Designing a minibinder for the nuclease YqgF

The target is the pre-16S rRNA-processing nuclease YqgF from an Armatimonadota bacterium.

Target sequence: MTAPANDAAAVVLAVDPGTAKCGLAVVDDRRRVHARTVVEASDLADAVAALLRAHPVTHVVVGDRTGARRIAARLREVAGSRPVLPVDEHLSTLEARRRYFRDHPPRGWRRLLPPGLRVPPCPTDDYVAVILAERFLAASAAGQAGERQRRARASK

Starting binder: SHFSLDELKKIYVELHPDKGQLVRMLGEDVRKDRDAYVEAIEEGDSEAEVEKQRRRLLEMIRIAVEDVREMERVIEGVRRMIEEMEQ

Structure prediction before any mutation:
């Protein structure tokens, strides 16, 4: 139930967990990406702590695939009072690859390959992290849409 | 497409490591979903959560198999174009 919409602006730190590398992103409730990076898994806690210091993060979210419970437990150790919440990671790697190639169009004959057959030359875990943040924000926005509509009508 | 024979031969050669990278990438996606499904069972998650992870795994397998088969079709298509131009 609930806090008033928009007055408690969400800033999401999203984590795409992995065994070797993790993706991180900080995204606000207007979908602006304030940070996006890939880190070694061994550096995850330090990287998260640095982002928590640098941004007014209100929620930490973590993808719900392999190792998610172990990663979430580690994140709770550095998150302070911020909730650490799981987010559906299904097919996010496929979407991340599409976003990568939108930003980095393939060259030459590879432009003719169907998108699903293109392989990025680098990890795209940071793009996954952005997608996880967006999925969390979209779920939150559905519950808050009625309050924004009432506010807009009050200004007429 | 409007590729020369030499260009098609280069594409054909390059497609093989591309296919290898694709197989490894999709295999990792499948492995991650398999491990999440196994983890849900081992942690005693709800029946609904276990079924969700099972469906995700099966969907990723289907996608991976179809994408690899599609790459095989691309490679075979390029091979056929080379064969036609060498006649």
């Amino acid at each position: 139930m609930t806090a008033p919409a928009n007055d408690a602006a969400a800033v999401v730190l999203a984590v795409d967990p992995g065994t070797a590398k993790c993706g991180l992103a900080v995204v606000d409730d207007r979908r602006r990406v304030h940070a996006r990076t890939v880190v070694e898994a061994s550096d995850l806690a330090d990287a998260v702590a640095a982002l928590l210091r640098a941004h007014p993060v209100t929620h930490v979210v973590v993808g719900d695939r392999t190792g998610a419970r172990r990663i979430a437990a580690r994140l709770r150790e550095v998150a302070g009072s911020r909730p650490v919440l799981p987010v559906d990671e299904h097919l996010s790697t496929l979407e991340a690859r599409r976003r990568y190639f939108r930003d980095h169009p393939p060259r030459g004959w590879r432009r003719l390959l169907p998108p699903g057959l293109r392989v990025p030359p680098c990890p795209t875990d940071d793009y996954v992290a952005v997608i996880l943040a967006e999925r969390f924000l979209a779920a939150s926005a559905a519950g808050q849409a009625g309050e924004r509509q009432r506010r807009a009508r009050a200004s007429k | 497409s409007h590729f020369s024979l030499d260009e098609l031969k280069k594409i054909y050669v390059e497609l093989h490591p591309d296919k290898g990278q694709l197989v490894r990438m999709l295999g990792e996606d499948v492995r991650k979903d398999r491990d999440a499904y196994v983890e849900a069972i081992e942690e005693g998650d709800s029946e609904a959560e276990v079924e969700k992870q099972r469906r995700r795994l099966l969907e990723m397998i289907r996608i991976a198999v179809e994408d690899v088969r599609e790459m095989e079709r691309v490679i075979e298509g390029v091979r056929r174009m080379i064969e036609e131009m060498e006649q």

Every structure and binding outcome below comes from computer prediction, not from measurement.

Problem: The first trial makes L22Y and D29N in the binder's first helix. Leu22 rests against the target's Leu117 and Val119, and Asp29 forms a salt bridge with its Arg97. How does the pair fare?

Solution: It is a far poorer predicted binder. Tyr22 adds a hydrogen bond to the backbone of target Gly116, but Asn29 loses the salt bridge, and contacts with target Trp109 and Arg110 slip. Lost charge, added bulk or both may be responsible.

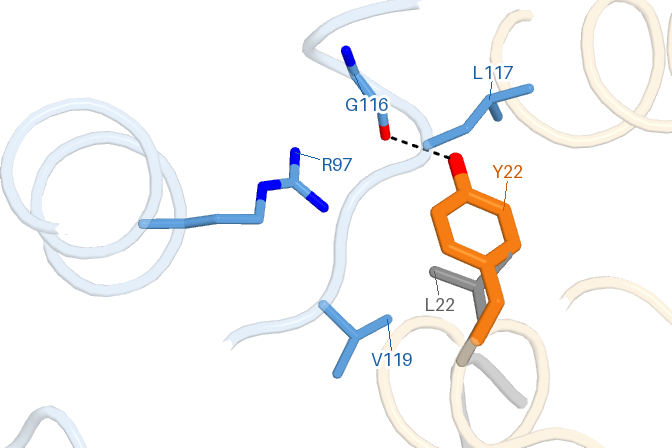
L22Y near target Arg97, Gly116, Leu117 and Val119, with the old side chain gray, the new one orange and target residues blue. Only one of the repeated predictions is pictured each time, with dashes for its possible hydrogen bonds; the text follows the consensus of the predictions, so the two can differ.

Problem: Binder Lys32 lies against the target's like-charged Arg65, while binder Ala40 has no lasting partner. What do K32T and A40Q do?

Solution: The variant scores far below the starting design. It cannot be placed reliably on the target, so there are no contacts to explain the drop.

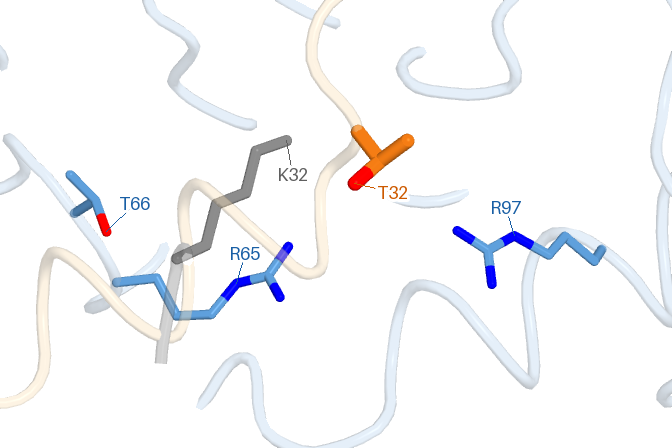
K32T laid onto the earlier design's pose, near target Arg65, Thr66 and Arg97.

Problem: Binder Glu14 hydrogen-bonds to target Trp109 and pairs with target Arg110, while binder Arg31 stays out of the interface. What follows from E14D and R31N?

Solution: Predicted binding is about unchanged. The shorter Asp14 only grazes both partners and Asn31 finds none, suggesting that Glu14's bonds are dispensable.

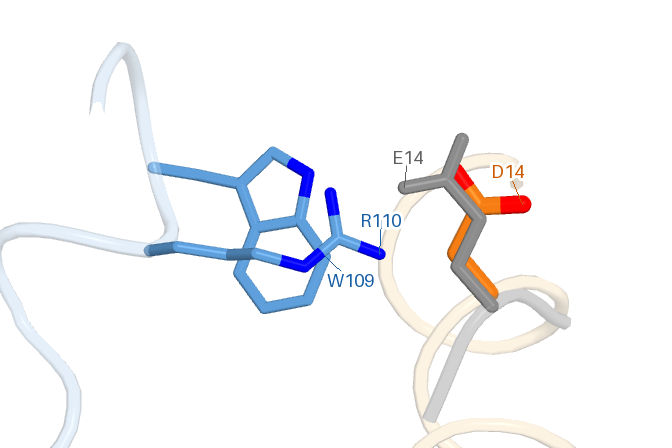
E14D beside target Trp109 and Arg110.

Problem: Asp45, in the loop between the binder's helices, pairs with target Arg69, and Lys52, in the second helix, brushes target Asp64. What about D45E with K52R?

Solution: The score is essentially level. Glu45 keeps the salt bridge and Arg52 forms one with Asp64, without evident benefit.

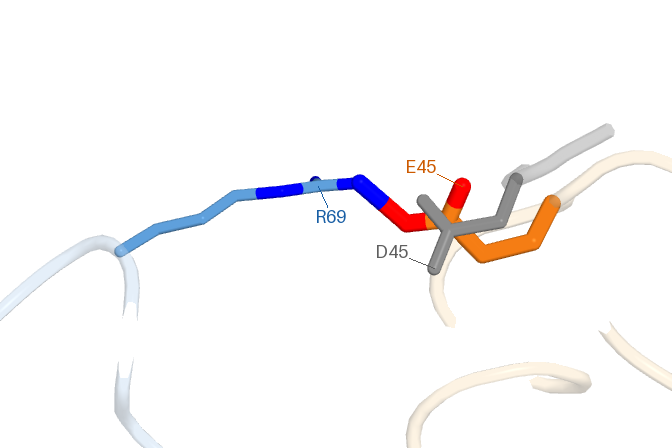
D45E beside target Arg69.

Problem: Binder Glu39 hydrogen-bonds to the backbone of target Gly67 and, like binder Asp45, pairs with target Arg69. How does E39Y do alongside D45E?

Solution: The combination is computed to be unfavorable. Glu45 holds its salt bridge, but Tyr39 merely skims the target, and contacts with target Trp109 and Arg110 fade. Since D45E was tolerated in the previous trial, the tyrosine is the likelier cause.

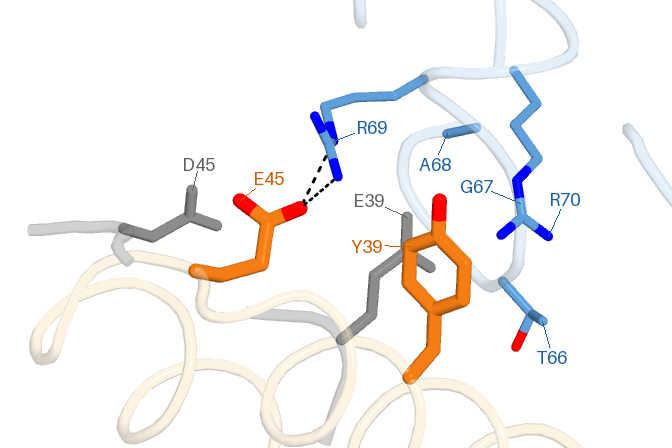
E39Y and D45E near target Thr66, Gly67, Ala68, Arg69 and Arg70.

Problem: In the binder's second helix, Glu59 hydrogen-bonds to target His90 and Asp67 touches target Leu117. What comes of E59A and D67N?

Solution: The variant scores on a par with the starting design. Ala59 lets go of His90 while Asn67 stays against Leu117, so neither acid appears essential.

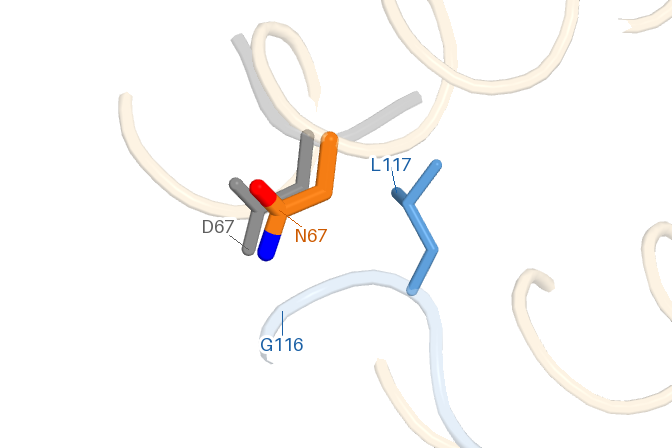
D67N near target Gly116 and Leu117.

Problem: Binder Ala36, in the first helix, sits against target Arg65, and binder Asp67 against target Leu117. What is the effect of A36D and D67R?

Solution: This is a better predicted binder, and it becomes the current lead. Asp36 forms a salt bridge with Arg65 and hydrogen-bonds to the side chain and backbone of target Thr66. Arg67 spreads across the target's Leu94, Gly116 and Leu117, despite the like charge of its Arg98. An acid anchoring that polar loop and a long side chain covering the leucines could both help, and the trial does not separate them.

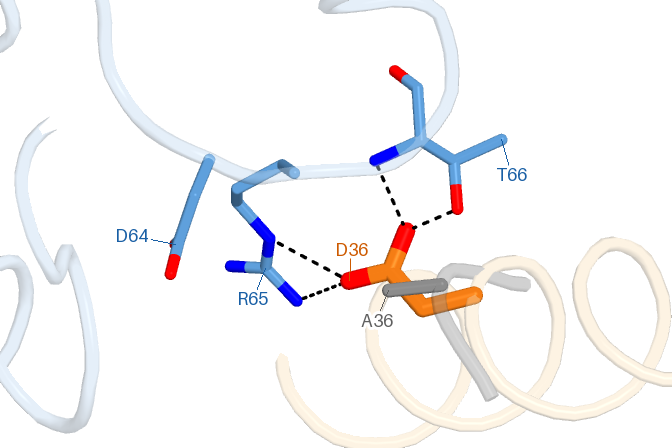
A36D beside target Asp64, Arg65 and Thr66.

Problem: In the current lead, Lys32 just reaches target Arg65, and Asp45 still pairs with target Arg69. Do K32N and D45A matter?

Solution: The prediction hardly moves. Asn32 remains marginal and Ala45 gives up the salt bridge, which may be too peripheral to count for much.

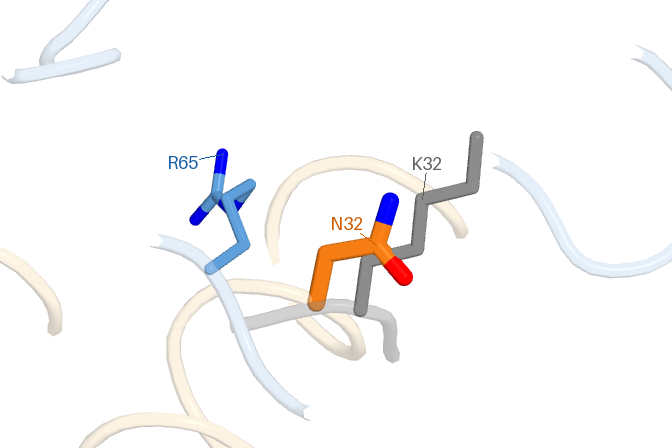
K32N beside target Arg65.

Problem: Binder Leu22 contacts target Leu117 and Val119, while binder Arg56 pairs with target Asp64 and Asp88 and leans on target His90. How do L22I and R56T compare with the current lead?

Solution: They are predicted to destabilize the complex. Ile22 keeps the same partners, but Thr56 offers only a hydrogen bond to His90, leaving the acids to binder Lys52. Losing the arginine is a plausible cause, though isoleucine's branched shape may also fit less well.

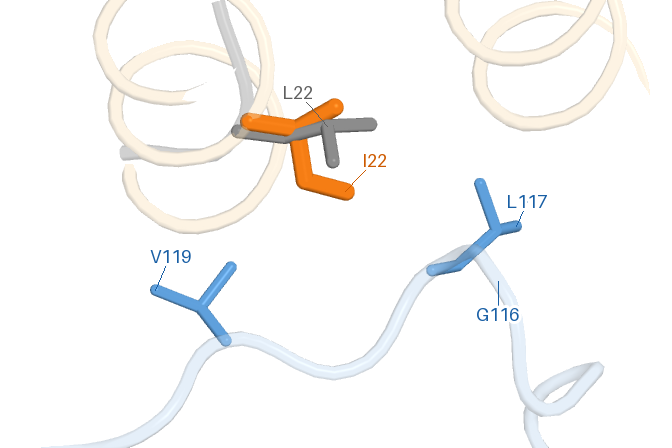
L22I near target Gly116, Leu117 and Val119.

Problem: Binder Met25 lies against target Arg97 and Val119, and binder Glu39 now touches target Thr66 while bonding to the Gly67 backbone. What happens with M25Q and E39Y?

Solution: The result is inferior by the score. Gln25 adds a hydrogen bond to Arg97, Tyr39 loses the one to Gly67, and contacts around target Trp109 rearrange. Tyrosine again accompanies a decline, but a polar side chain beside Val119 could also be costly.

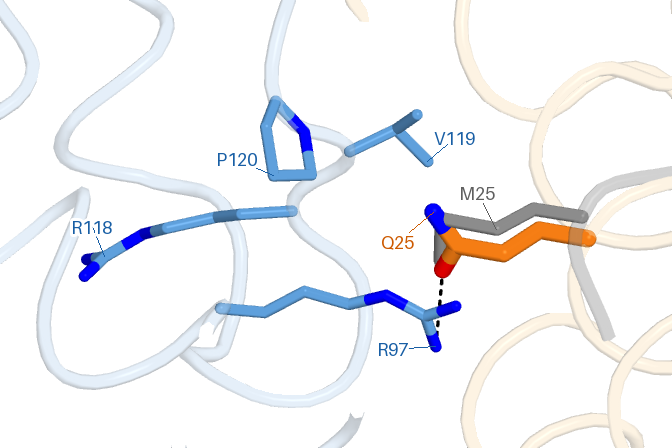
M25Q near target Arg97, Arg118, Val119 and Pro120.

Problem: Near the binder's N-terminus, Phe3 touches target Trp109 and Leu112, and Ile11 also meets Trp109. What do the smaller side chains of F3V and I11S bring?

Solution: The variant roughly ties with the current lead. Val3 falls out of contact while Ser11 still reaches Trp109, so bulk at this edge seems optional.

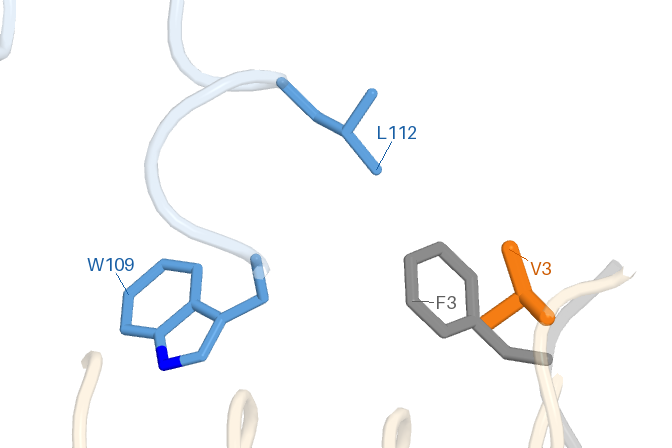
F3V near target Trp109 and Leu112.

Problem: Asp18, in the binder's first helix, forms a salt bridge with target Arg110, and Gln53, in the second, has no regular partner. What do D18I and Q53R yield?

Solution: They are predicted to stabilize the complex and give the new current lead. Ile18 trades the salt bridge for contact with target Trp109, Arg53 engages both the charge and the backbone of target Asp64, and binder Glu43 pairs with target Arg69. Nonpolar cover for the tryptophan and a firmer hold on Asp64 are both credible reasons.

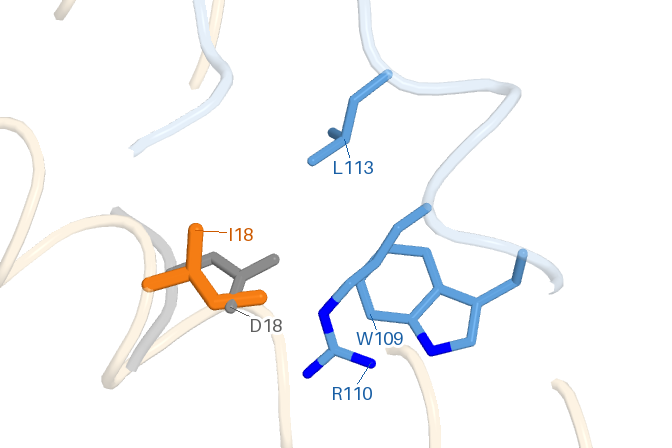
D18I near target Trp109, Arg110 and Leu113.

Problem: Binder Gln21 touches target Val119, and binder Glu39 still meets target Thr66 and Gly67. Where do Q21K and E39H land?

Solution: The score stays about the same. Lys21 keeps Val119 and His39 keeps Thr66, although the Gly67 hydrogen bond goes. That bond therefore seems expendable, and any trouble with tyrosine here may come from its size.

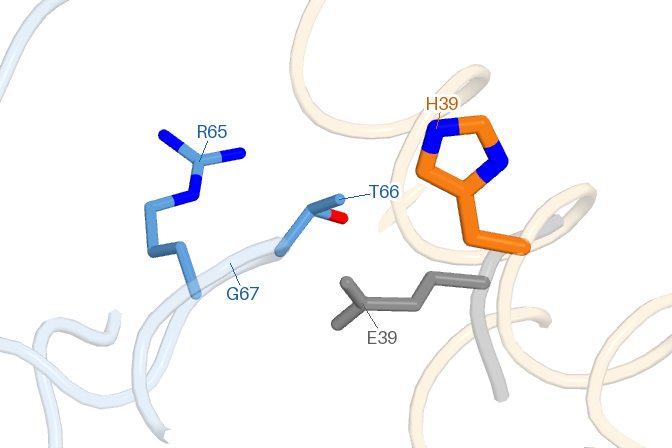
E39H near target Arg65, Thr66 and Gly67.

Problem: Binder Leu22 and Met25 together cover the target's Leu117, Val119 and Arg97. How does L22Y perform with M25T?

Solution: It scores below the current lead. Tyr22 again bonds to the backbone of target Gly116, but the short Thr25 scarcely reaches its partners, and binder Arg67 leaves Leu117. The nonpolar patch probably fits less snugly.

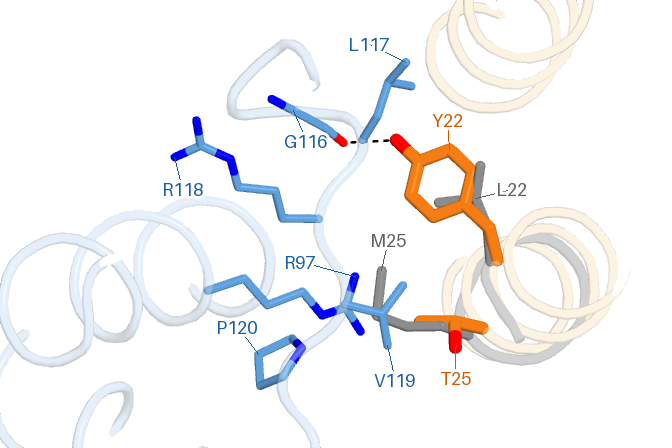
L22Y and M25T near target Arg97 and the stretch from Gly116 to Pro120.

Problem: Binder Met25 contacts target Arg97 and Val119, and binder Arg67 contacts target Gly116 and Leu117. What do the aromatic changes M25F and R67F do?

Solution: The variant is a poorer predicted binder. Both rings retain those partners and Phe25 adds target Pro120, while binder Glu59 loses target Leu91. The contacts do not clearly explain the decline, though rigid rings may adapt less well than flexible chains.

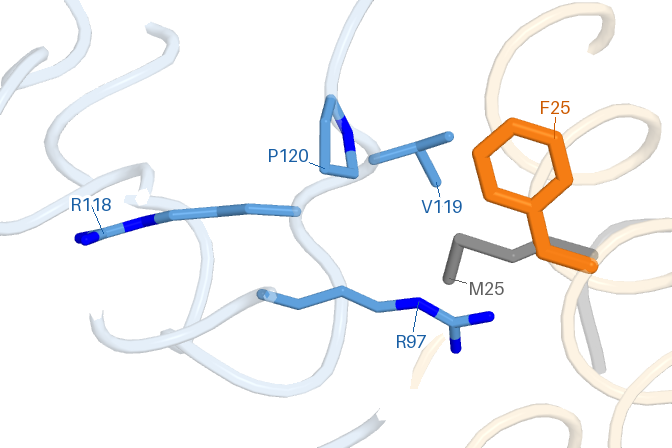
M25F near target Arg97, Arg118, Val119 and Pro120.

The best design overall carries A36D, D67R, D18I and Q53R. It scores far above the starting binder, and its interface is predicted with confidence.

Final binder: SHFSLDELKKIYVELHPIKGQLVRMLGEDVRKDRDDYVEAIEEGDSEAEVEKRRRRLLEMIRIAVERVREMERVIEGVRRMIEEMEQ

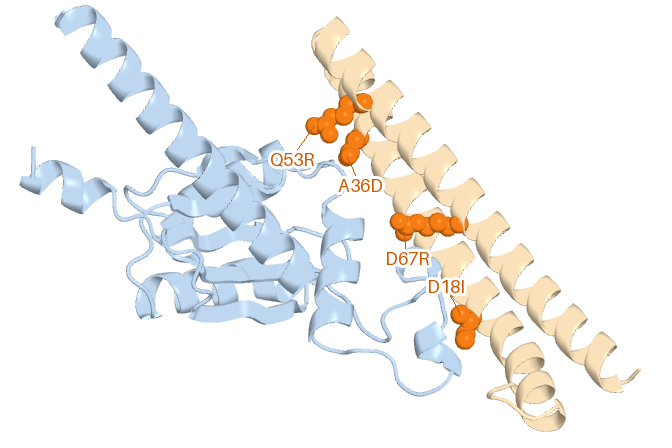
The final complex, with the target pale blue, the binder pale orange and side chains that differ from the start as orange spheres.

The predictions favor a binder that grips the target's polar loop with complementary charges: an acid at binder position 36 for Arg65 and Thr66, arginine at 53 for Asp64, and arginine at 56 for Asp88 and His90. On the target's nonpolar surface, they favor isoleucine at 18 against Trp109, leucine at 22 and methionine at 25 over Leu117 and Val119, and a long, flexible arginine at 67. Binder Asp29, paired with target Arg97, also looks worth keeping. Because all changes came in pairs, these individual preferences remain inferences.

Binder positions 3, 11, 14, 21, 45 and 59 appear tolerant. The predictions argue against tyrosine at 22 or 39, the replacements tried for Met25, shortening Arg56, and combining K32T with A40Q. An extra hydrogen bond or salt bridge does not by itself promise better predicted binding.